# Editing a minibinder against a yeast dehydratase

A tryptophan sits on a helix of our target, 4a-hydroxytetrahydrobiopterin dehydratase from Komagataella phaffii, offering a broad ring to pack against and a nitrogen that can donate a hydrogen bond. We began with an 88-residue minibinder modelled over that surface. All the structures and binding effects here came from prediction, and none from a laboratory measurement.

The target sequence: MKLTPSQLRTLPQALPKWKIIDNQLHRTLKFQSFEDTWGFLTKLAMRSHLMKHHPKIINCYTDVDIYLTTHDENGITELDTRLAKRIDKYVAE

The starting binder: GEVEVEEEEVEVEGGVIVRVKAEYDSKSGVLRVTLKLSEDDVDKVMDELVKINMKMVMRMLRRFKVKKIELVLDLDGEEFTIKNELER

The two are predicted to dock like this:
Amino acid sequence: MKLTPSQLRTLPQALPKWKIIDNQLHRTLKFQSFEDTWGFLTKLAMRSHLMKHHPKIINCYTDVDIYLTTHDENGITELDTRLAKRIDKYVAE
Amino acid sequence: GEVEVEEEEVEVEGGVIVRVKAEYDSKSGVLRVTLKLSEDDVDKVMDELVKINMKMVMRMLRRFKVKKIELVLDLDGEEFTIKNELER
């Protein structure tokens, strides 16, 4: 489940809106309204719970920071990358 | 502190029942919204869940001075919470 070195090397191309920081995927978001923010967080909460994989979220009003990692694997896994792609989809909607 | 509670049961497409509860604690300024439904139904009604949640939250925001919102997802008794700070 942990990404191989080869997978890690291609990760910036696969997830260009995410940074790799301290064995985590990190994305910073600023929404134009509370409604957009809350709609996004609701979708994220539902998807995270269904996947049984929960991100670290820091949120104040329309500002959101999201960190994805798999603690049991001490690094980034396919669960993290799958959730990141879903997050990107929700942000675009 | 006084806790205000609003509850409703919403039937959506396919006969899916969503139970929605909002609890506002005036002492802490925390609004907690719980969505309760079967885990198997979430993907079928995800867009409706967003609308139901938003409607309840906006109604409570008009009535109360809310400092923090907590969304609780209760899927077949398994809970997950997401938090949003409205003030810094």

That tryptophan is the target's Trp38. Along its helix lie Phe34, Leu41, Ala45, Met46 and His49, and nearby runs a strand carrying Asn59. The binder met them with its first helix and its fourth and fifth strands. Each mutant was made from the best design so far, the working design, and compared with it.

## L75M and E85D

Between the working design and the L75M, E85D mutant, neither was predicted to be the better binder. On the fourth strand, methionine kept leucine's packing on the target's His49 and also reached its Met46. On the fifth, aspartate kept the backbone hydrogen bond to the target's Tyr61 and added one to Asn59. The extra contacts brought no evident benefit, and we kept neither edit.

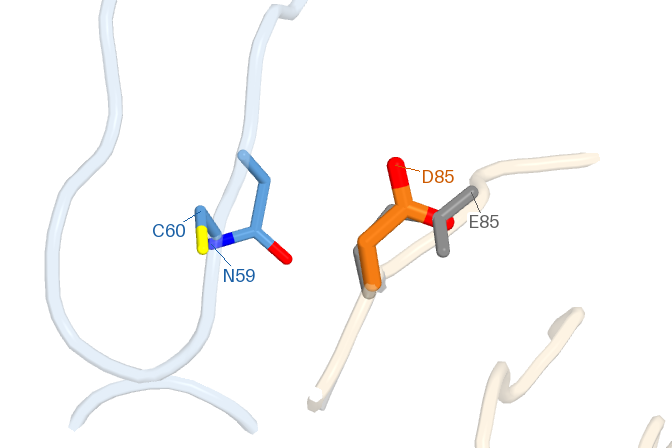
E85D near the target's Asn59 and Cys60, with the old side chain gray, the new one orange and target residues blue. Only one of the repeated predictions is pictured each time, with dashes for its possible hydrogen bonds; some don't hold up in repeat predictions, and the text doesn't count them.

## F80L and K83N

The predicted interface with F80L and K83N was worse than the working design's. The binder's Phe80, on the fifth strand, had lain against the target's Ala45, Ser48, His49 and His54, whereas leucine reached only Ala45 and His54. Position 83 hardly met the target in either form. So I suspect the lost ring, although the edits came together. Both were dropped.

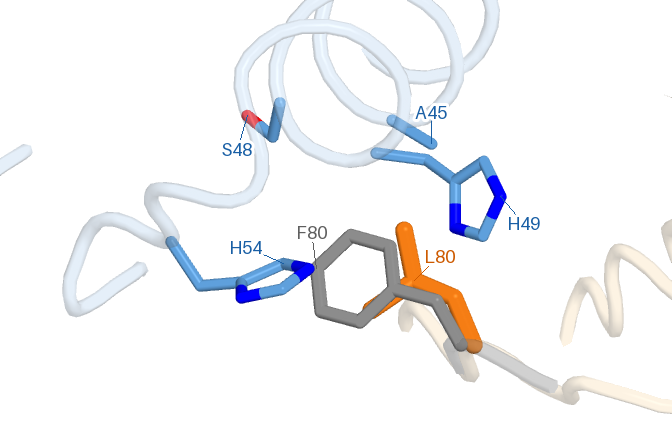
F80L with the target's Ala45, Ser48, His49 and His54.

## E78K

E78K came back as a predicted loss of affinity. This fifth-strand glutamate had formed a salt bridge with the target's Lys52, while packing on His49 and hydrogen-bonding to it through the backbone. Lysine gave up those contacts and put a positive charge beside another, a plausible reason for the loss. Glutamate stayed.

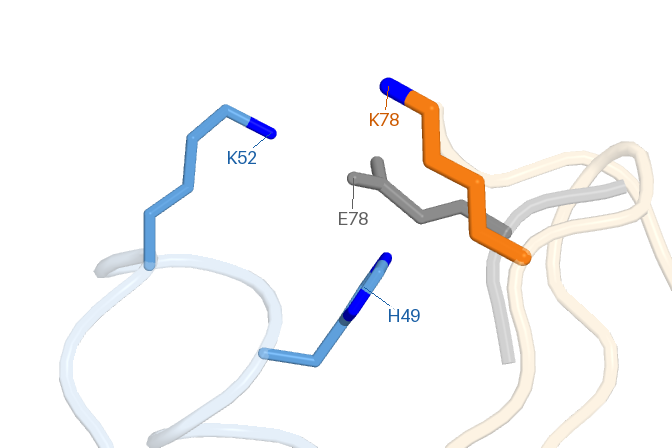
E78K beside the target's His49 and Lys52.

## L61M

In this binder, L61M did not appreciably alter predicted binding. On the binder's helix, methionine packed against the target's Phe34 as leucine had, though the binder's Met58 lost touch with that ring. Either hydrophobic side chain apparently served, and we stayed with leucine.

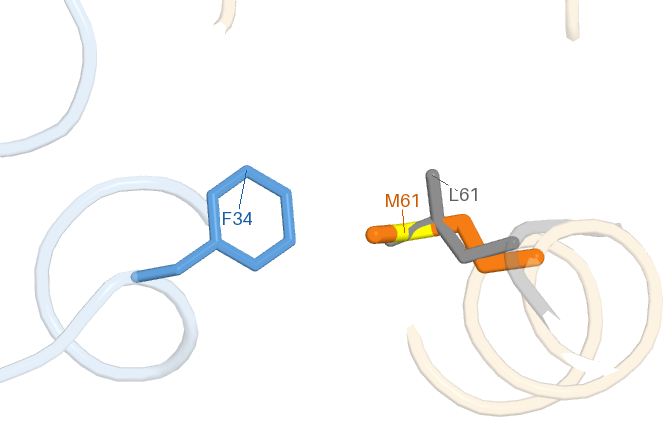
L61M next to the target's Phe34.

## M54L

Applied to the working design, M54L was also neutral in the prediction. Methionine and leucine both packed from the helix onto the target's Glu35 and Trp38, as you might expect of similarly sized nonpolar residues. The edit was set aside.

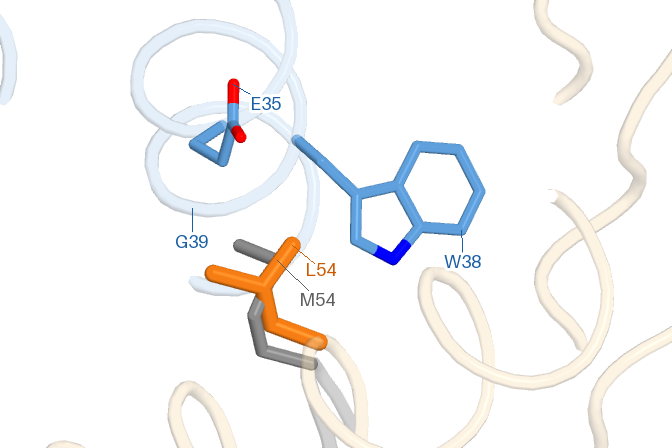
M54L with the target's Glu35, Trp38 and Gly39.

## N53S

With N53S, predicted engagement of the target grew stronger. The asparagine on the binder's helix had hydrogen-bonded to the target's Trp38 and Thr42. Serine gave up the Thr42 bond but kept both the bond and the packing with Trp38. Meanwhile the binder's Val33 reached Trp38 as its Asn84 lost contact there, and its Leu75 and Leu86 reached the target's Leu50 and Tyr61. Perhaps the smaller side chain let the surfaces settle together. This became the working design.

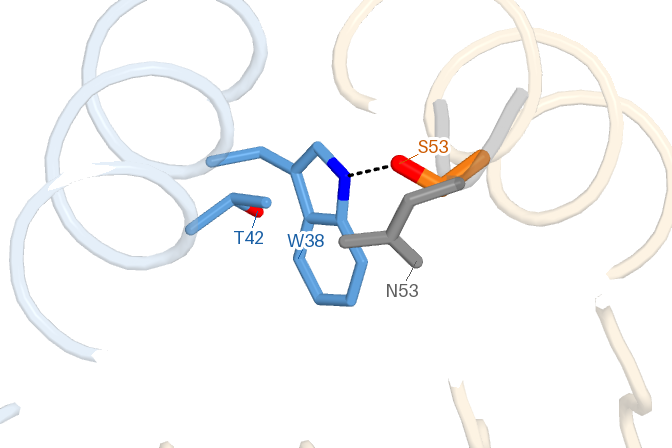
N53S beside the target's Trp38 and Thr42.

## I69Y

Neither the I69Y mutant nor the working design came out ahead in predicted binding. Tyrosine, on the fourth strand, kept isoleucine's packing on the target's Phe34 and Trp38 and added a hydrogen bond to Asn59. But the binder's Asn84 lost its bonds to Asn59 and Tyr61, so the gain may have been cancelled out. We kept isoleucine.

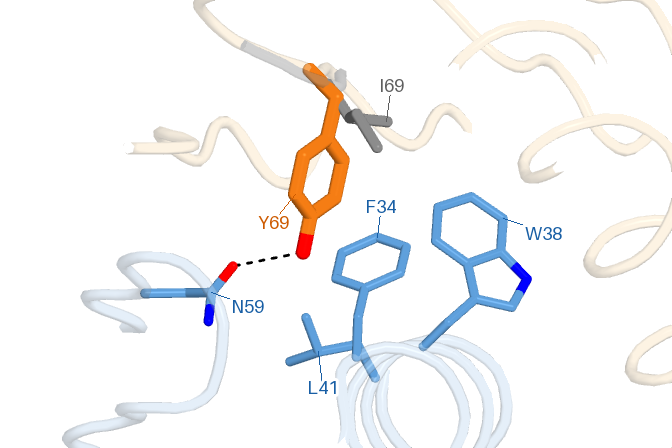
I69Y among the target's Phe34, Trp38, Leu41 and Asn59.

## L73H and L86Q

With L73H and L86Q, the modelled interface was far worse. Histidine, on the fourth strand, still touched the target's Ala45 and Met46 but lost His49. In the binder's final loop, glutamine only grazed the target's Phe34 and Tyr61, where leucine had packed. Both edits put polar groups against largely nonpolar surface, so either could have been responsible, and neither was kept.

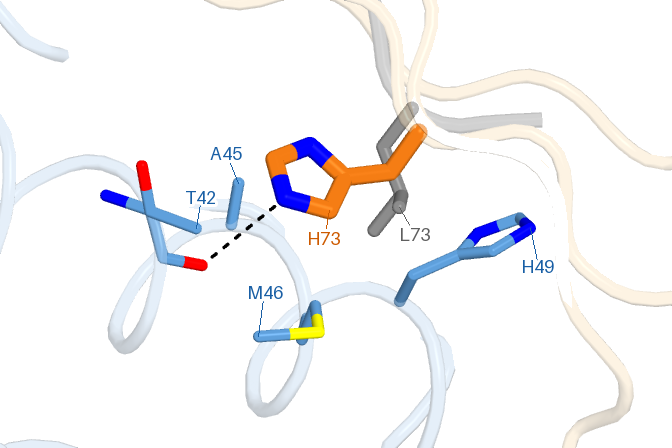
L73H with the target's Thr42, Ala45, Met46 and His49.

## D43E and I82V

D43E with I82V registered as a predicted drop in affinity. On the helix, glutamate preserved the salt bridge to the target's Arg47. On the fifth strand, valine still met the target's Leu41, Ala45 and Ile57. Those unchanged partners do not explain the result, though some packing disappeared elsewhere, including the binder's Val33 on Trp38. We discarded the pair.

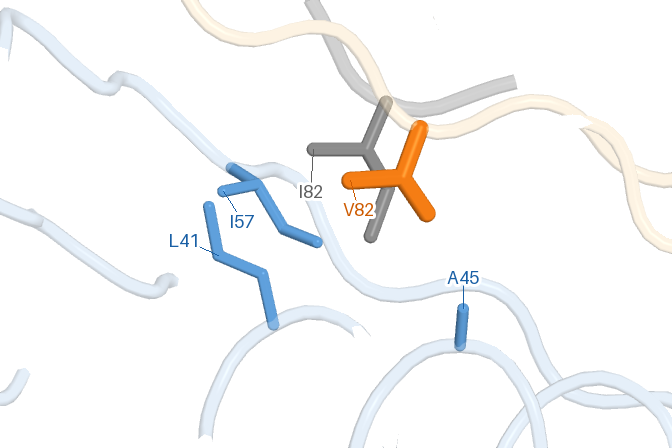
I82V against the target's Leu41, Ala45 and Ile57.

## L71I and L86K

Together, L71I and L86K sharply reduced predicted binding. Isoleucine, on the fourth strand, held the target's Trp38 and Leu41 but lost Thr42. Lysine in the loop lost the target's Phe34 and scarcely reached Tyr61. Notice that a polar replacement for the binder's Leu86 had again accompanied a large loss, which suggests that leucine mattered without proving it. Both leucines stayed.

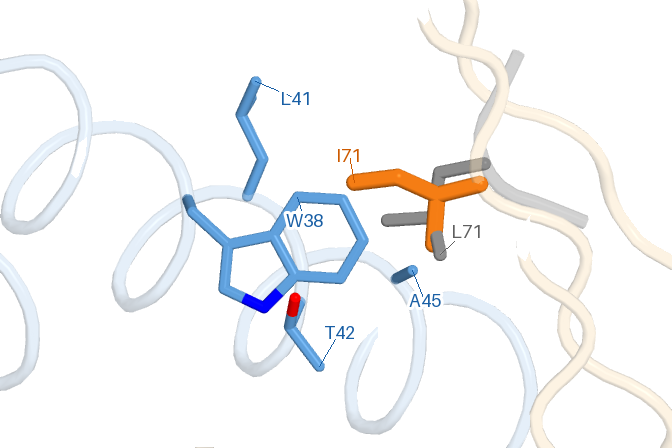
L71I with the target's Trp38, Leu41, Thr42 and Ala45.

## L61M and L71G

Applied to the working design, L61M with L71G strongly disfavored binding in the model. Glycine removed the side chain that had covered the target's Trp38, Leu41 and Thr42. The binder's Val33 and Ser53 also stopped packing on Trp38, and its Met61 only brushed Phe34. Since L61M alone had been neutral earlier, glycine is the likelier cause, perhaps by leaving a cavity and loosening the strand. Neither edit went forward.

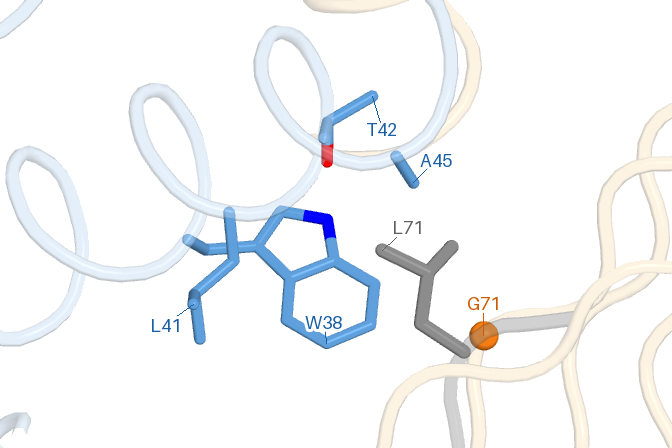
L71G facing the target's Trp38, Leu41, Thr42 and Ala45.

## L61N and L75F

Predicted engagement waned with L61N and L75F. Asparagine made no lasting contact with the target, and the binder's Met58 came away from Phe34 and Glu35. Phenylalanine kept the target's His49 and Leu50 and added its Met46. Uncovering Phe34 may have cost more than that ring offered, though we cannot separate the edits. Both were dropped.

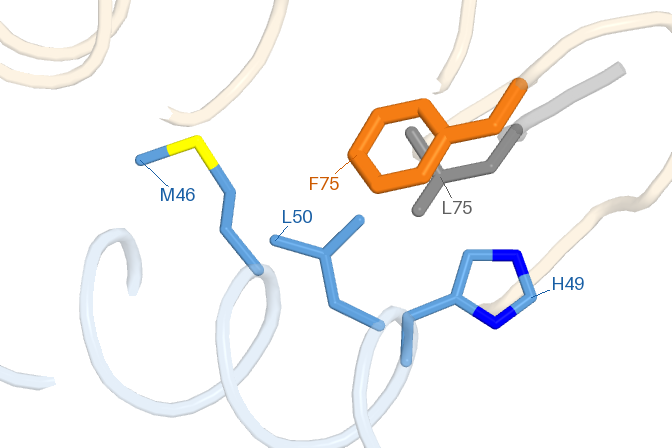
L75F beside the target's Met46, His49 and Leu50.

## M54R and E85K

Of the working design and the M54R, E85K mutant, the better predicted binder was the mutant. Arginine's long side chain kept the packing on the target's Glu35 and Trp38 and added a hydrogen bond to the Glu35 backbone. Lysine preserved the backbone pairing with the target's Asn59 and Tyr61. Some packing on Phe34 and Thr42 was lost. A positive charge near Glu35 may have helped, but neither edit was tested alone. We carried both forward.

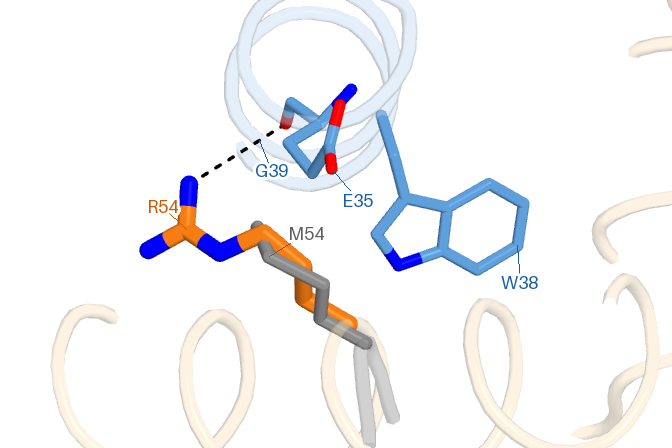
M54R with the target's Glu35, Trp38 and Gly39.

## D47S and F80L

The interface predicted for D47S with F80L fell short of the working design's. On the helix, aspartate had only skimmed the target's Lys43, and serine made no consistent contact. Leucine this time kept phenylalanine's partners, the target's Ala45, His49 and His54, so contacts alone do not explain the loss. Still, F80L had now fared worse in two pairings, hinting that a flat ring suited those histidines. We kept neither edit.

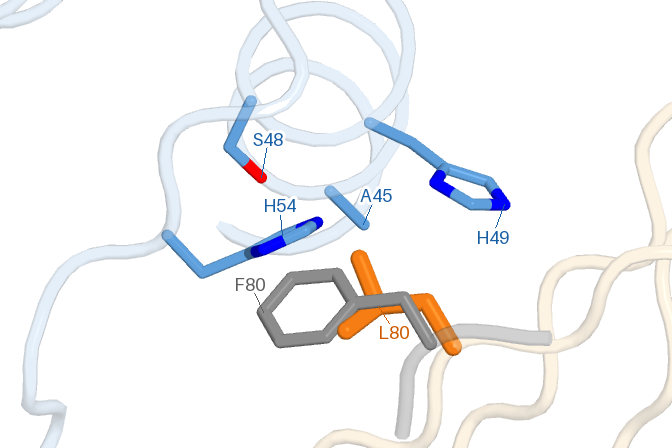
F80L near the target's Ala45, Ser48, His49 and His54.

## L73A and N84M

L73A with N84M came back as a predicted gain in affinity. On the fifth strand, methionine traded asparagine's hydrogen bonds to the target's Asn59 and Tyr61 for packing on Phe34, Trp38, Leu41 and Asn59, plausibly filling a hydrophobic hollow. Alanine kept the target's Ala45 and Met46, while the binder's Leu35, Leu37 and Leu49 closed in on that methionine. Like histidine before it, alanine lost His49, so that contact appeared dispensable. The credit belongs to the pair, which entered the working design.

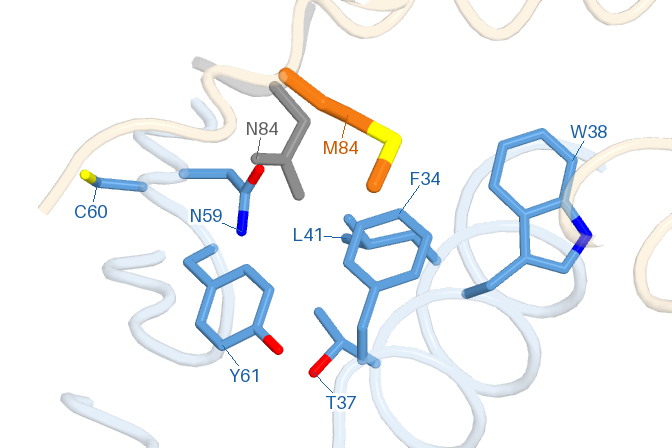
N84M among the target's Phe34, Trp38, Leu41, Asn59 and Tyr61.

## E79R and K85Q

In this binder, E79R with K85Q left predicted binding about where it was. Position 79, on the fifth strand, lay at the fringe of the target's His49 either way. Glutamine lost lysine's packing on the target's Cys60 but retained the backbone pairing with Asn59 and Tyr61, which seemed to matter more than the side chain. The working design stood.

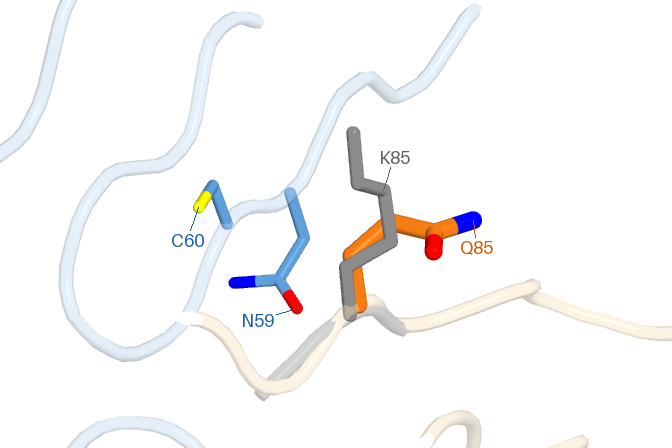
K85Q beside the target's Asn59 and Cys60.

## E78H and E87I

Applied to the working design, E78H with E87I was computed to be neutral. Histidine kept the backbone hydrogen bond to the target's His49 that lysine had lost, and glutamate had no salt bridge to give up in this model. Position 87, in the loop, hardly reached the target's Cys60 as either residue. We adopted neither edit.

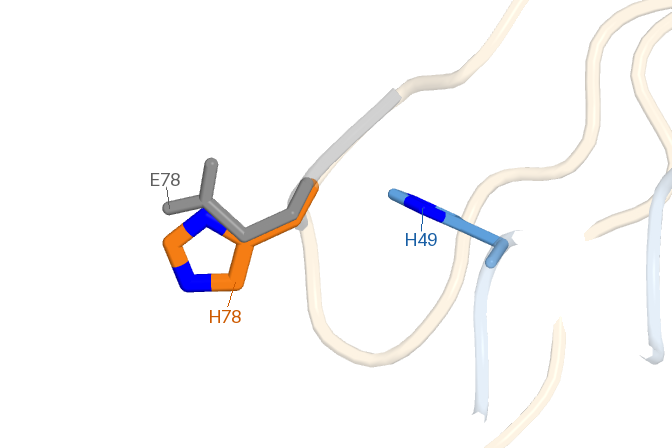
E78H next to the target's His49.

## What the predictions favor

The best design overall carried N53S, M54R, L73A, N84M and E85K. It was predicted to bind far better than the start, with a confidently modelled interface.

Its sequence: GEVEVEEEEVEVEGGVIVRVKAEYDSKSGVLRVTLKLSEDDVDKVMDELVKISRKMVMRMLRRFKVKKIELVADLDGEEFTIKMKLER

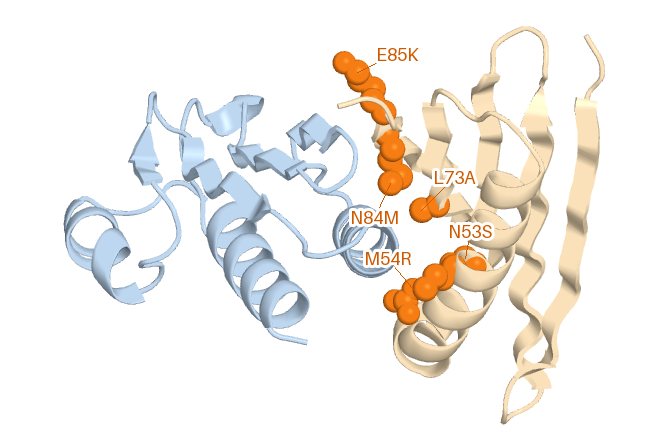
The final complex, with the target pale blue, the binder pale orange and side chains that differ from the start as orange spheres.

So what does this target want? The predictions favor hydrophobic cover over its Phe34, Trp38 and Leu41, supplied by the binder's Leu61, Ile69, Leu71, Met84 and Leu86. They favor a small hydrogen-bonding serine at binder position 53, against Trp38, and arginine at 54 suited the target's Glu35.

Farther along, they favor nonpolar packing around the target's Ala45 and Met46, where alanine sufficed at binder position 73 and isoleucine was retained at 82, with an aromatic ring at 80 against the target's histidines. The binder's Glu39 and Asp43 complemented the target's Lys52 and Arg47, while position 85 paired through its backbone and tolerated varied side chains.

The things to avoid are lysine at binder position 78, next to the target's Lys52, and glycine at 71. More tentatively, because those edits came in pairs, the predictions disfavor leucine at 80 and polar side chains at 61, 73 and 86.